# Side-chain substitutions in a minibinder against a Pseudomonas protein

The target was a Pseudomonas plasmid stabilization system family protein: MPQIELSEKADSDLEAIHEHYAGLMGHQRADEVVSTILESIEQLATFTGMGRPSQAPDVRELVLTRYPFLVSYVVRSQVVFIVRVLHERNERLNTPKIPDQFS

The starting design was a helical minibinder of 91 residues: MEELIELARELAKLMLEAKLEGKKTGDEKEGRRRIRRLIDDAWKEAKERGLNAALLYALAFRFAHALKEAKDEKDYEKRVEAHIEKFEAEN

Computed backbone of the complex, before any changes:
């Protein structure tokens, strides 16, 4: 079974997401959002193909159903590498307090 | 739950140490990167031990928030304990 590795950018994305929700709705809701994202990420160790192909070669996207987030990742022989955790594209949702799609 | 909380307490201590080291060396950006690595390492350890790693990861961000808001080390420790107490009541 492949290991899940989070990039530095993905770590930063998750922290920013937690800060955003904690400021708006309190720590408990922020915890719920981040833990839900991570539980979905953990499933990629079992189901590496559950995401869809992206515009970038070899990069797949897992679209979350409960929260409007998109997890981009690459699959290598023994590693699922999480590249970014981004809010679904929306002009209002690309504010400075929510992680932007930066490459 | 007791194993998860033990791991969380150890992580909270390591996070404070990393922040203080970054301040001493004048490299607070590296201190923040090290804190995120510590959280990832704790998440991996929790998974290896069959603990709820996603909850540990989320609790660690409460500690990161406490670290930003605390006035001093003693205040940080008090905030960490308050977060743990609330977390235990919630779970």
């Amino acid at each position: 079974m492949p290991q899940i590795e989070l990039s530095e950018k993905a770590d930063s994305d998750l922290e920013a997401i937690h800060e955003h929700y904690a400021g708006l709705m309190g720590h408990q809701r922020a915890d719920e959002v981040v833990s839900t994202i991570l539980e979905s990420i953990e499933q990629l160790a079992t189901f590496t193909g559950m995401g869809r192909p992206s515009q970038a070669p070899d990069v797949r996207e897992l679209v979350l159903t409960r929260y409007p987030f998109l997890v981009s990742y690459v699959v290598r022989s023994q590693v699922v590498f999480i590249v970014r955790v981004l809010h679904e594209r929306n002009e209002r949702l690309n504010t400075p307090k929510i992680p932007d799609q930066f490459s | 739950m007791e194993e998860l909380i033990e791991l969380a307490r150890e992580l909270a201590k390591l996070m404070l140490e990393a922040k203080l080291e970054g301040k001493k060396t004048g490299d607070e950006k590296e201190g923040r990167r090290r804190i995120r690595r510590l959280i990832d390492d704790a998440w991996k350890e929790a998974k290896e031990r069959g603990l709820n790693a996603a909850l540990l990861y989320a609790l660690a961000f409460r500690f990161a928030h406490a670290l930003k808001e605390a006035k001093d080390e003693k205040d940080y420790e008090k905030r960490v304990e308050a977060h743990i107490e609330k977390f235990e009541a919630e779970n």

The site comprised a target strand (Ile4 to Leu6) and adjoining helices, where nonpolar Leu14, Val34 and Leu38 lay among acidic Asp11, Glu15, Glu19, Asp31 and Glu42. The binder faced it mainly with helices 2 and 3. Each mutant was made from, and compared with, the best binder so far, termed the working design. All structures and binding effects were predicted, not measured, and may be mistaken.

## 1. Arg36 to Lys, Glu90 to Ala

With Arg36 to Lys and Glu90 to Ala in place, the target was predicted to be engaged better than by the starting design. On helix 2, Lys36 still touched target Asp11 but lost arginine's Ser12 contact and Glu15 salt bridge. On helix 4, Ala90 remained against target Gln28. Removing a carboxylate near an acidic surface may have helped, although neither substitution was isolated. Both were carried forward.

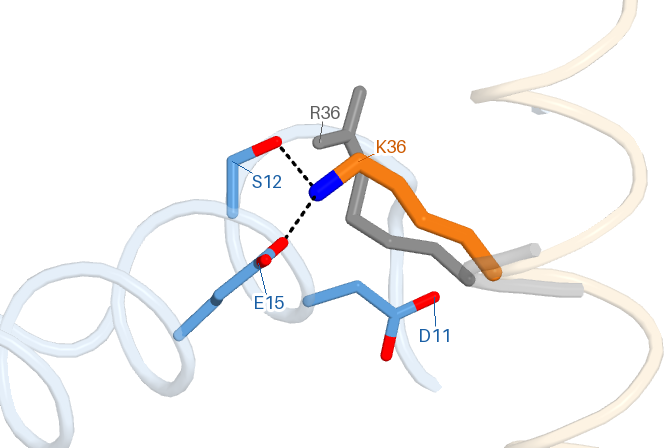
Arg36 to Lys, with the old side chain gray, the new one orange, and target Asp11, Ser12 and Glu15 blue. Dashes in these pictures mark polar contacts in a single prediction; the discussion ignores those that don't recur across predictions.

## 2. Ala54 to Leu, Arg62 to His

Put simply, Ala54 to Leu with Arg62 to His made the modelled binder stick far less tightly. The pose shifted: position 54, on helix 3, left target Ser35 and Glu39 for Ile4, Ile41 and Glu42. His62 hydrogen-bonded to target Ser35 but lacked arginine's salt bridge to Asp31, and binder Trp43 lost target Leu38 and Glu42. Added bulk and lost charge may both have contributed.

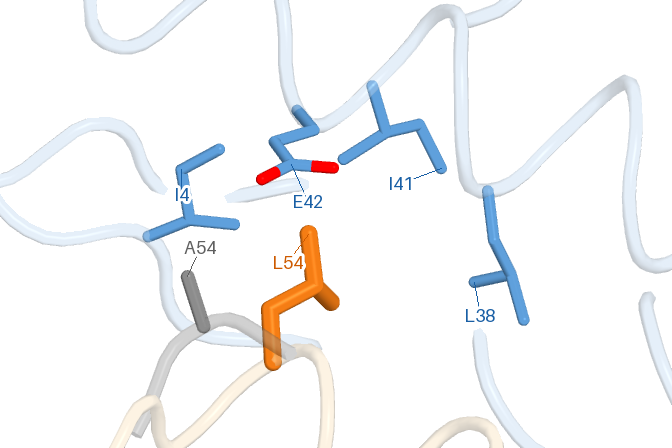
Ala54 to Leu near target Ile4, Leu38, Ile41 and Glu42, with the old binder superimposed on the new pose.

## 3. Lys36 to Arg, Asp40 to Gln, Ala42 to Gly

For Lys36 to Arg, Asp40 to Gln and Ala42 to Gly, the computed verdict was an improved binder. Arg36 formed a salt bridge with target Asp11. Gln40 replaced a negative charge close to that aspartate and hydrogen-bonded to the backbone of target Leu6. Position 42 made no lasting contact before or after. Better charge complementarity was a plausible cause, and all three helix 2 substitutions were kept.

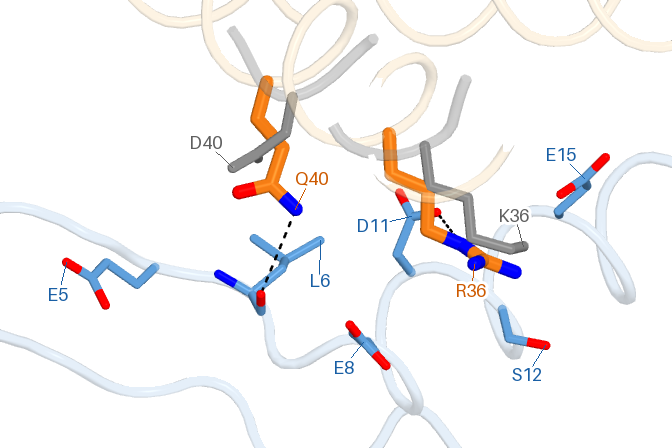
Lys36 to Arg and Asp40 to Gln near target Leu6, Asp11 and Glu15.

## 4. Ala58 to Asn, Arg62 to Asn

The model indicated that Ala58 to Asn with Arg62 to Asn greatly weakened the interface. Ala58 had rested against target Asp31, while Arg62 had paired with that carboxylate and touched target His27. The mutant could not be placed reliably, so crowding and loss of the salt bridge remained conjectures.

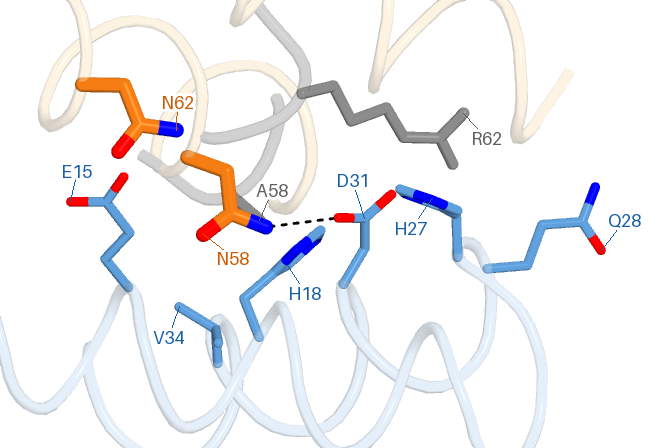
Ala58 to Asn and Arg62 to Asn near target His27, Asp31 and Val34.

## 5. Phe61 to Leu, Arg62 to Pro

The mutant assessed here combined Phe61 to Leu with Arg62 to Pro, and its predicted binding was far weaker. Leu61 retained target Glu15, His18 and Val34 but lost Leu14. Pro62 touched target His18 instead of His27 and Asp31. Proline has neither a charge nor a backbone amide hydrogen, so it may also have strained helix 3.

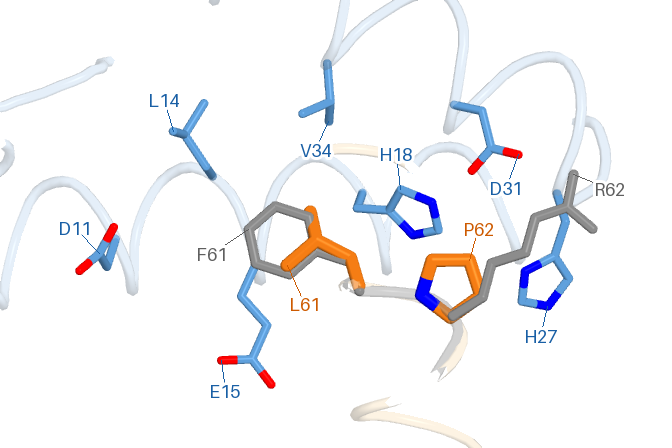
Phe61 to Leu and Arg62 to Pro near target Leu14, His18, Asp31 and Val34.

## 6. Ala53 to Leu, Tyr57 to Gln, Arg62 to Leu

Given Ala53 to Leu, Tyr57 to Gln and Arg62 to Leu, the binder was expected to bind much less strongly. Ala53 had only grazed target Glu42, whereas Tyr57 had covered target Leu6 and Leu38 and hydrogen-bonded to Asp11. Arg62's charge was also removed. No dependable pose emerged, and the loss could not be apportioned.

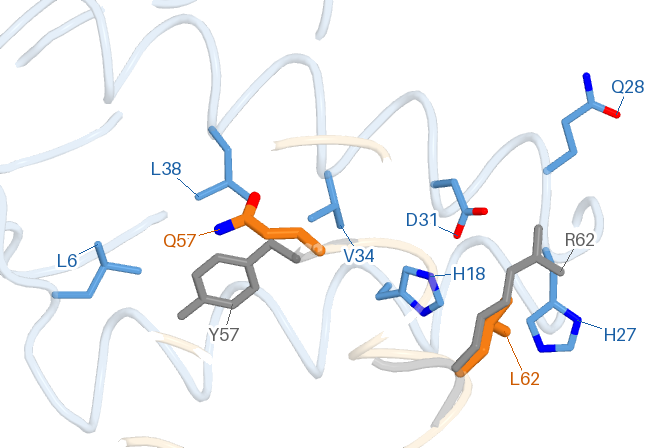
Tyr57 to Gln and Arg62 to Leu, overlaid on the earlier pose, near target Leu6, His27, Asp31 and Leu38.

## 7. Leu55 to Arg, Ala64 to Leu, Phe87 to Ile

With Leu55 to Arg, Ala64 to Leu and Phe87 to Ile in place, predicted engagement was worse. Leu64 reached target Glu15 more fully, and binder Arg36 gained a salt bridge to it. Positions 55 and 87 still only brushed target Ser35 and Asp31, respectively. These contacts did not explain the decline.

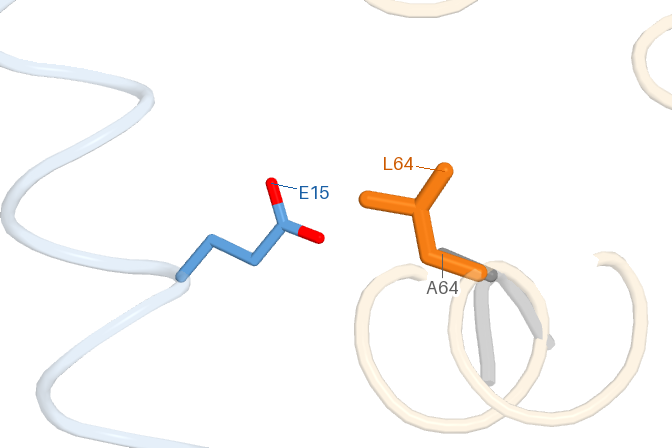
Ala64 to Leu beside target Glu15.

## 8. Lys47 to Leu

In short, Lys47 to Leu made the modelled binder stick more tightly. Both side chains lay against target Glu42, but binder Trp43, one turn away on helix 2, now also reached target Ile41. Lysine had formed no salt bridge here, and a nonpolar neighbour may have seated the tryptophan better. Leu47 entered the working design.

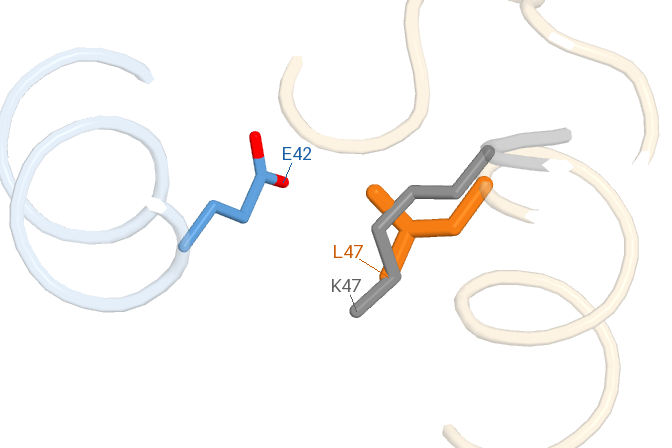
Lys47 to Leu beside target Glu42.

## 9. Lys68 to Phe

For Lys68 to Phe, the computed verdict was a severely impaired binder. From helix 3, lysine had bridged target Glu15 and Glu19, whereas phenylalanine found no stable partner. Binder Arg36 also lost its salt bridge to target Asp11. An uncharged ring apparently could not replace a cation beside two carboxylates.

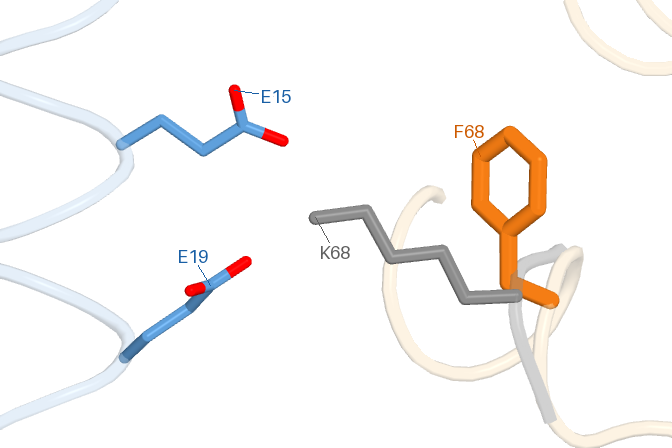
Lys68 to Phe near target Glu15 and Glu19.

## 10. Arg36 to Lys, Tyr57 to Lys

According to the model, Arg36 to Lys with Tyr57 to Lys left the interface about as strong. Lys57 took over the salt bridge to target Asp11, keeping Leu38 but losing Leu6, while Lys36 hydrogen-bonded to target Ser12. Binder Gln40 lost its bond to the target backbone. Gains and losses seemingly cancelled, and the working design was retained.

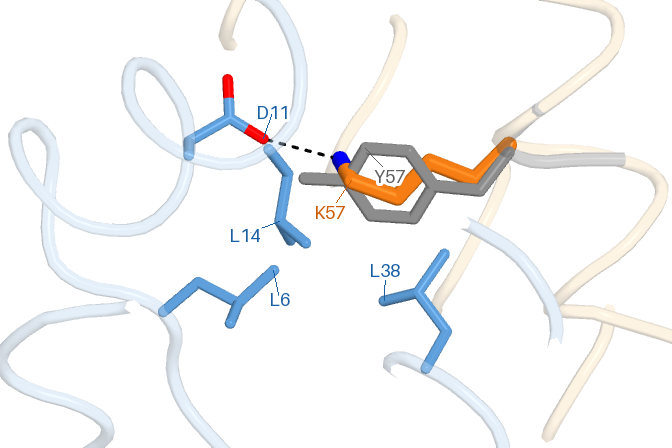
Tyr57 to Lys near target Leu6, Asp11, Leu14 and Leu38.

## 11. Phe61 to Lys, Lys68 to Asn

When Phe61 to Lys and Lys68 to Asn were assessed together, predicted binding was far weaker. A charge replaced the ring that had contacted target Leu14 and Val34, and a neutral amide replaced the partner of target Glu15 and Glu19. Either could have been costly, but the mutant's placement was too uncertain to interpret.

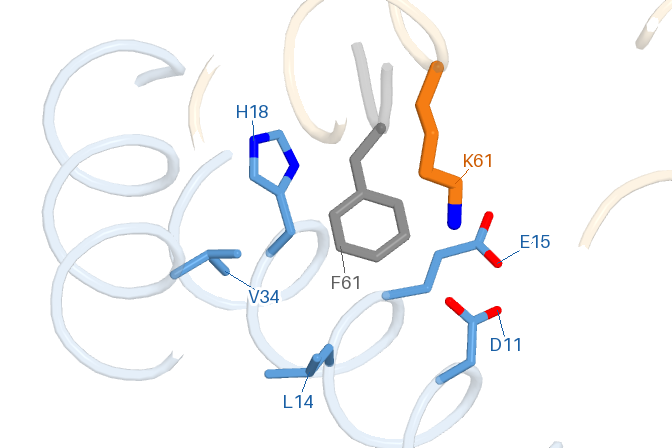
Phe61 to Lys, overlaid on the earlier pose, near target Leu14, Glu15, His18 and Val34.

## 12. Tyr57 to Phe

Changed by Tyr57 to Phe, the binder was expected to bind far less strongly. The substitution removed only the hydroxyl that had bonded to target Asp11, yet no reliable pose remained. This suggested that position 57 needed a polar partner for that aspartate, which lysine had also supplied.

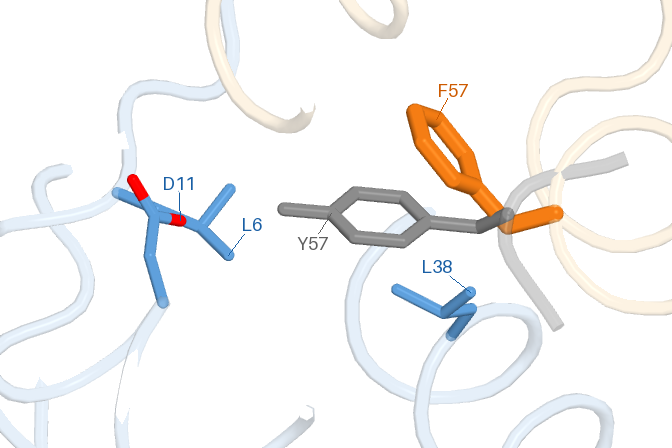
Tyr57 to Phe near target Leu6, Asp11 and Leu38.

## 13. Phe61 to Leu

With Phe61 to Leu alone, the target was predicted to be engaged better. Leu61 kept target Glu15, His18 and Val34, while binder Tyr57 took over the contact with target Leu14. Target Asp11 gained a hydrogen bond from binder Gln40 and lost its salt bridge with binder Arg36. The smaller side chain may have let helix 3 settle, and it was kept. By inference, Pro62 was the liability in mutant 5.

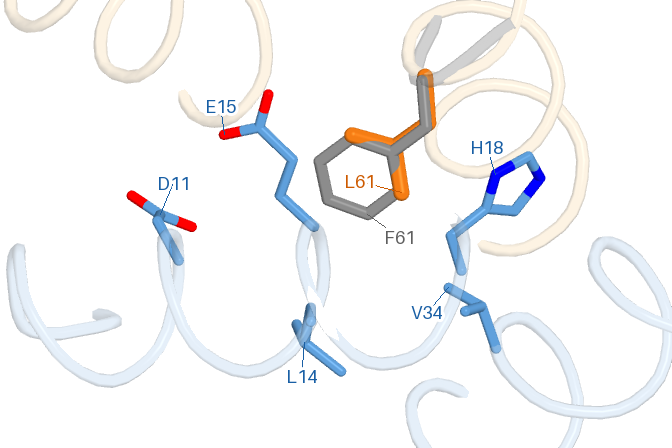
Phe61 to Leu near target Leu14, Glu15, His18 and Val34.

## 14. Tyr57 to Lys

Put simply, Tyr57 to Lys alone made the modelled binder stick less tightly. Lys57 paired with target Asp11 and touched Leu38 but surrendered Leu6 and Leu14, and binder Leu61 lost target Val34. Tyrosine's ring perhaps mattered more without Phe61, although mutant 10 had also differed at position 36.

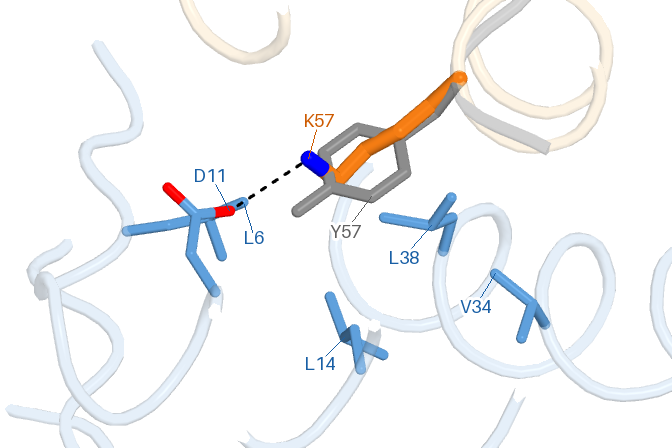
Tyr57 to Lys near target Leu6, Asp11, Leu14, Val34 and Leu38.

## 15. Trp43 to Met, Leu61 to Ser

For Trp43 to Met with Leu61 to Ser, the computed verdict was a greatly impaired binder. Trp43 had spanned target Ile4, Leu6, Leu38 and Ile41 and hydrogen-bonded to Glu42. Methionine lacks the broad ring and its donor, while serine offers little nonpolar surface. Packing probably suffered, though no trustworthy pose confirmed this.

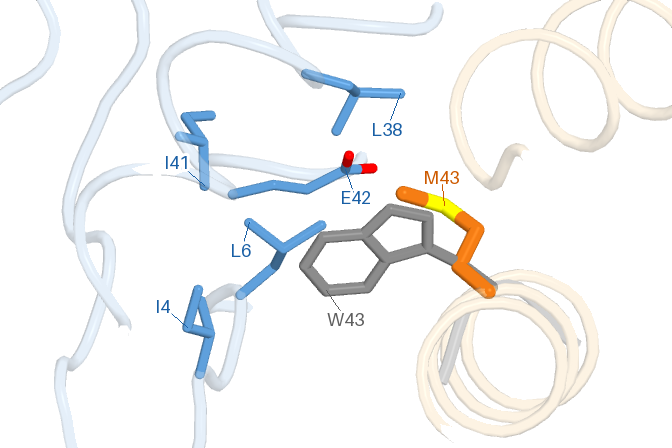
Trp43 to Met, overlaid on the earlier pose, near target Ile4, Leu6, Leu38, Ile41 and Glu42.

## 16. Lys44 to Gln, Leu47 to Val, Arg62 to Glu

The model indicated that Lys44 to Gln, Leu47 to Val and Arg62 to Glu sharply weakened the interface. Lys44 and Arg62 had formed salt bridges with target Glu5 and Asp31, respectively, and Leu47 had touched target Glu42. The pose was unresolved, but lost attraction and repulsion between binder Glu62 and target Asp31 were plausible causes.

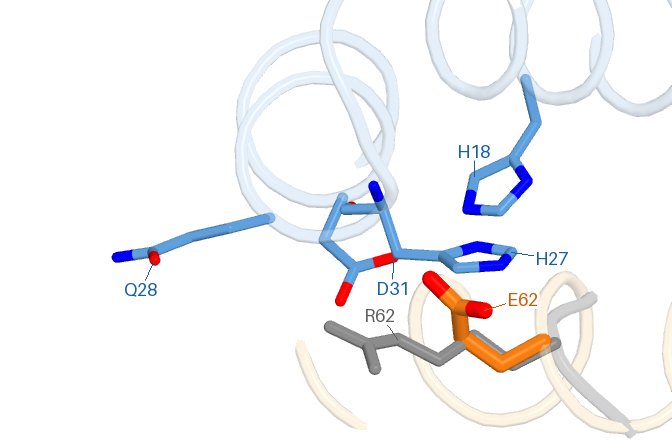
Arg62 to Glu, overlaid on the earlier pose, near target His18, His27, Gln28 and Asp31.

## The resulting design and the target's preferences

Mutant 13 was the best overall, with predicted binding far stronger than at the start: MEELIELARELAKLMLEAKLEGKKTGDEKEGRRRIRRLIQDGWKEALERGLNAALLYALALRFAHALKEAKDEKDYEKRVEAHIEKFEAAN

It differed from the starting design by Asp40 to Gln, Ala42 to Gly, Lys47 to Leu, Phe61 to Leu and Glu90 to Ala.

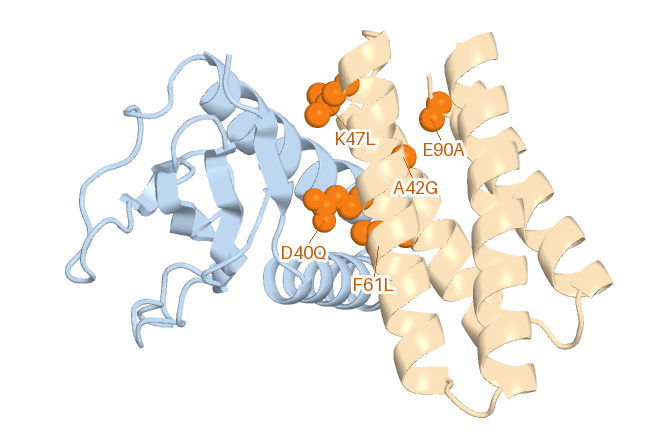
The final complex, with the target pale blue, the binder pale orange and side chains differing from the start as orange spheres.

The predictions favored a nonpolar centre on the binder: Trp43 over target Ile4, Leu6, Leu38 and Ile41, leucine beside it at 47, and leucine at 61 against target His18 and Val34. Tyrosine suited position 57, apparently by combining packing with a hydrogen bond to target Asp11. Around this centre, the favored design placed cations at 36, 44, 62 and 68 against target carboxylates, and a neutral amide at 40 against the target's strand.

The predictions disfavored phenylalanine at binder positions 57 and 68. Every mutant that replaced Arg62 or Trp43, or made position 61 polar, also fared far worse, though always alongside other substitutions. Those changes, and acidic side chains facing target Asp11 or Asp31, appeared best avoided.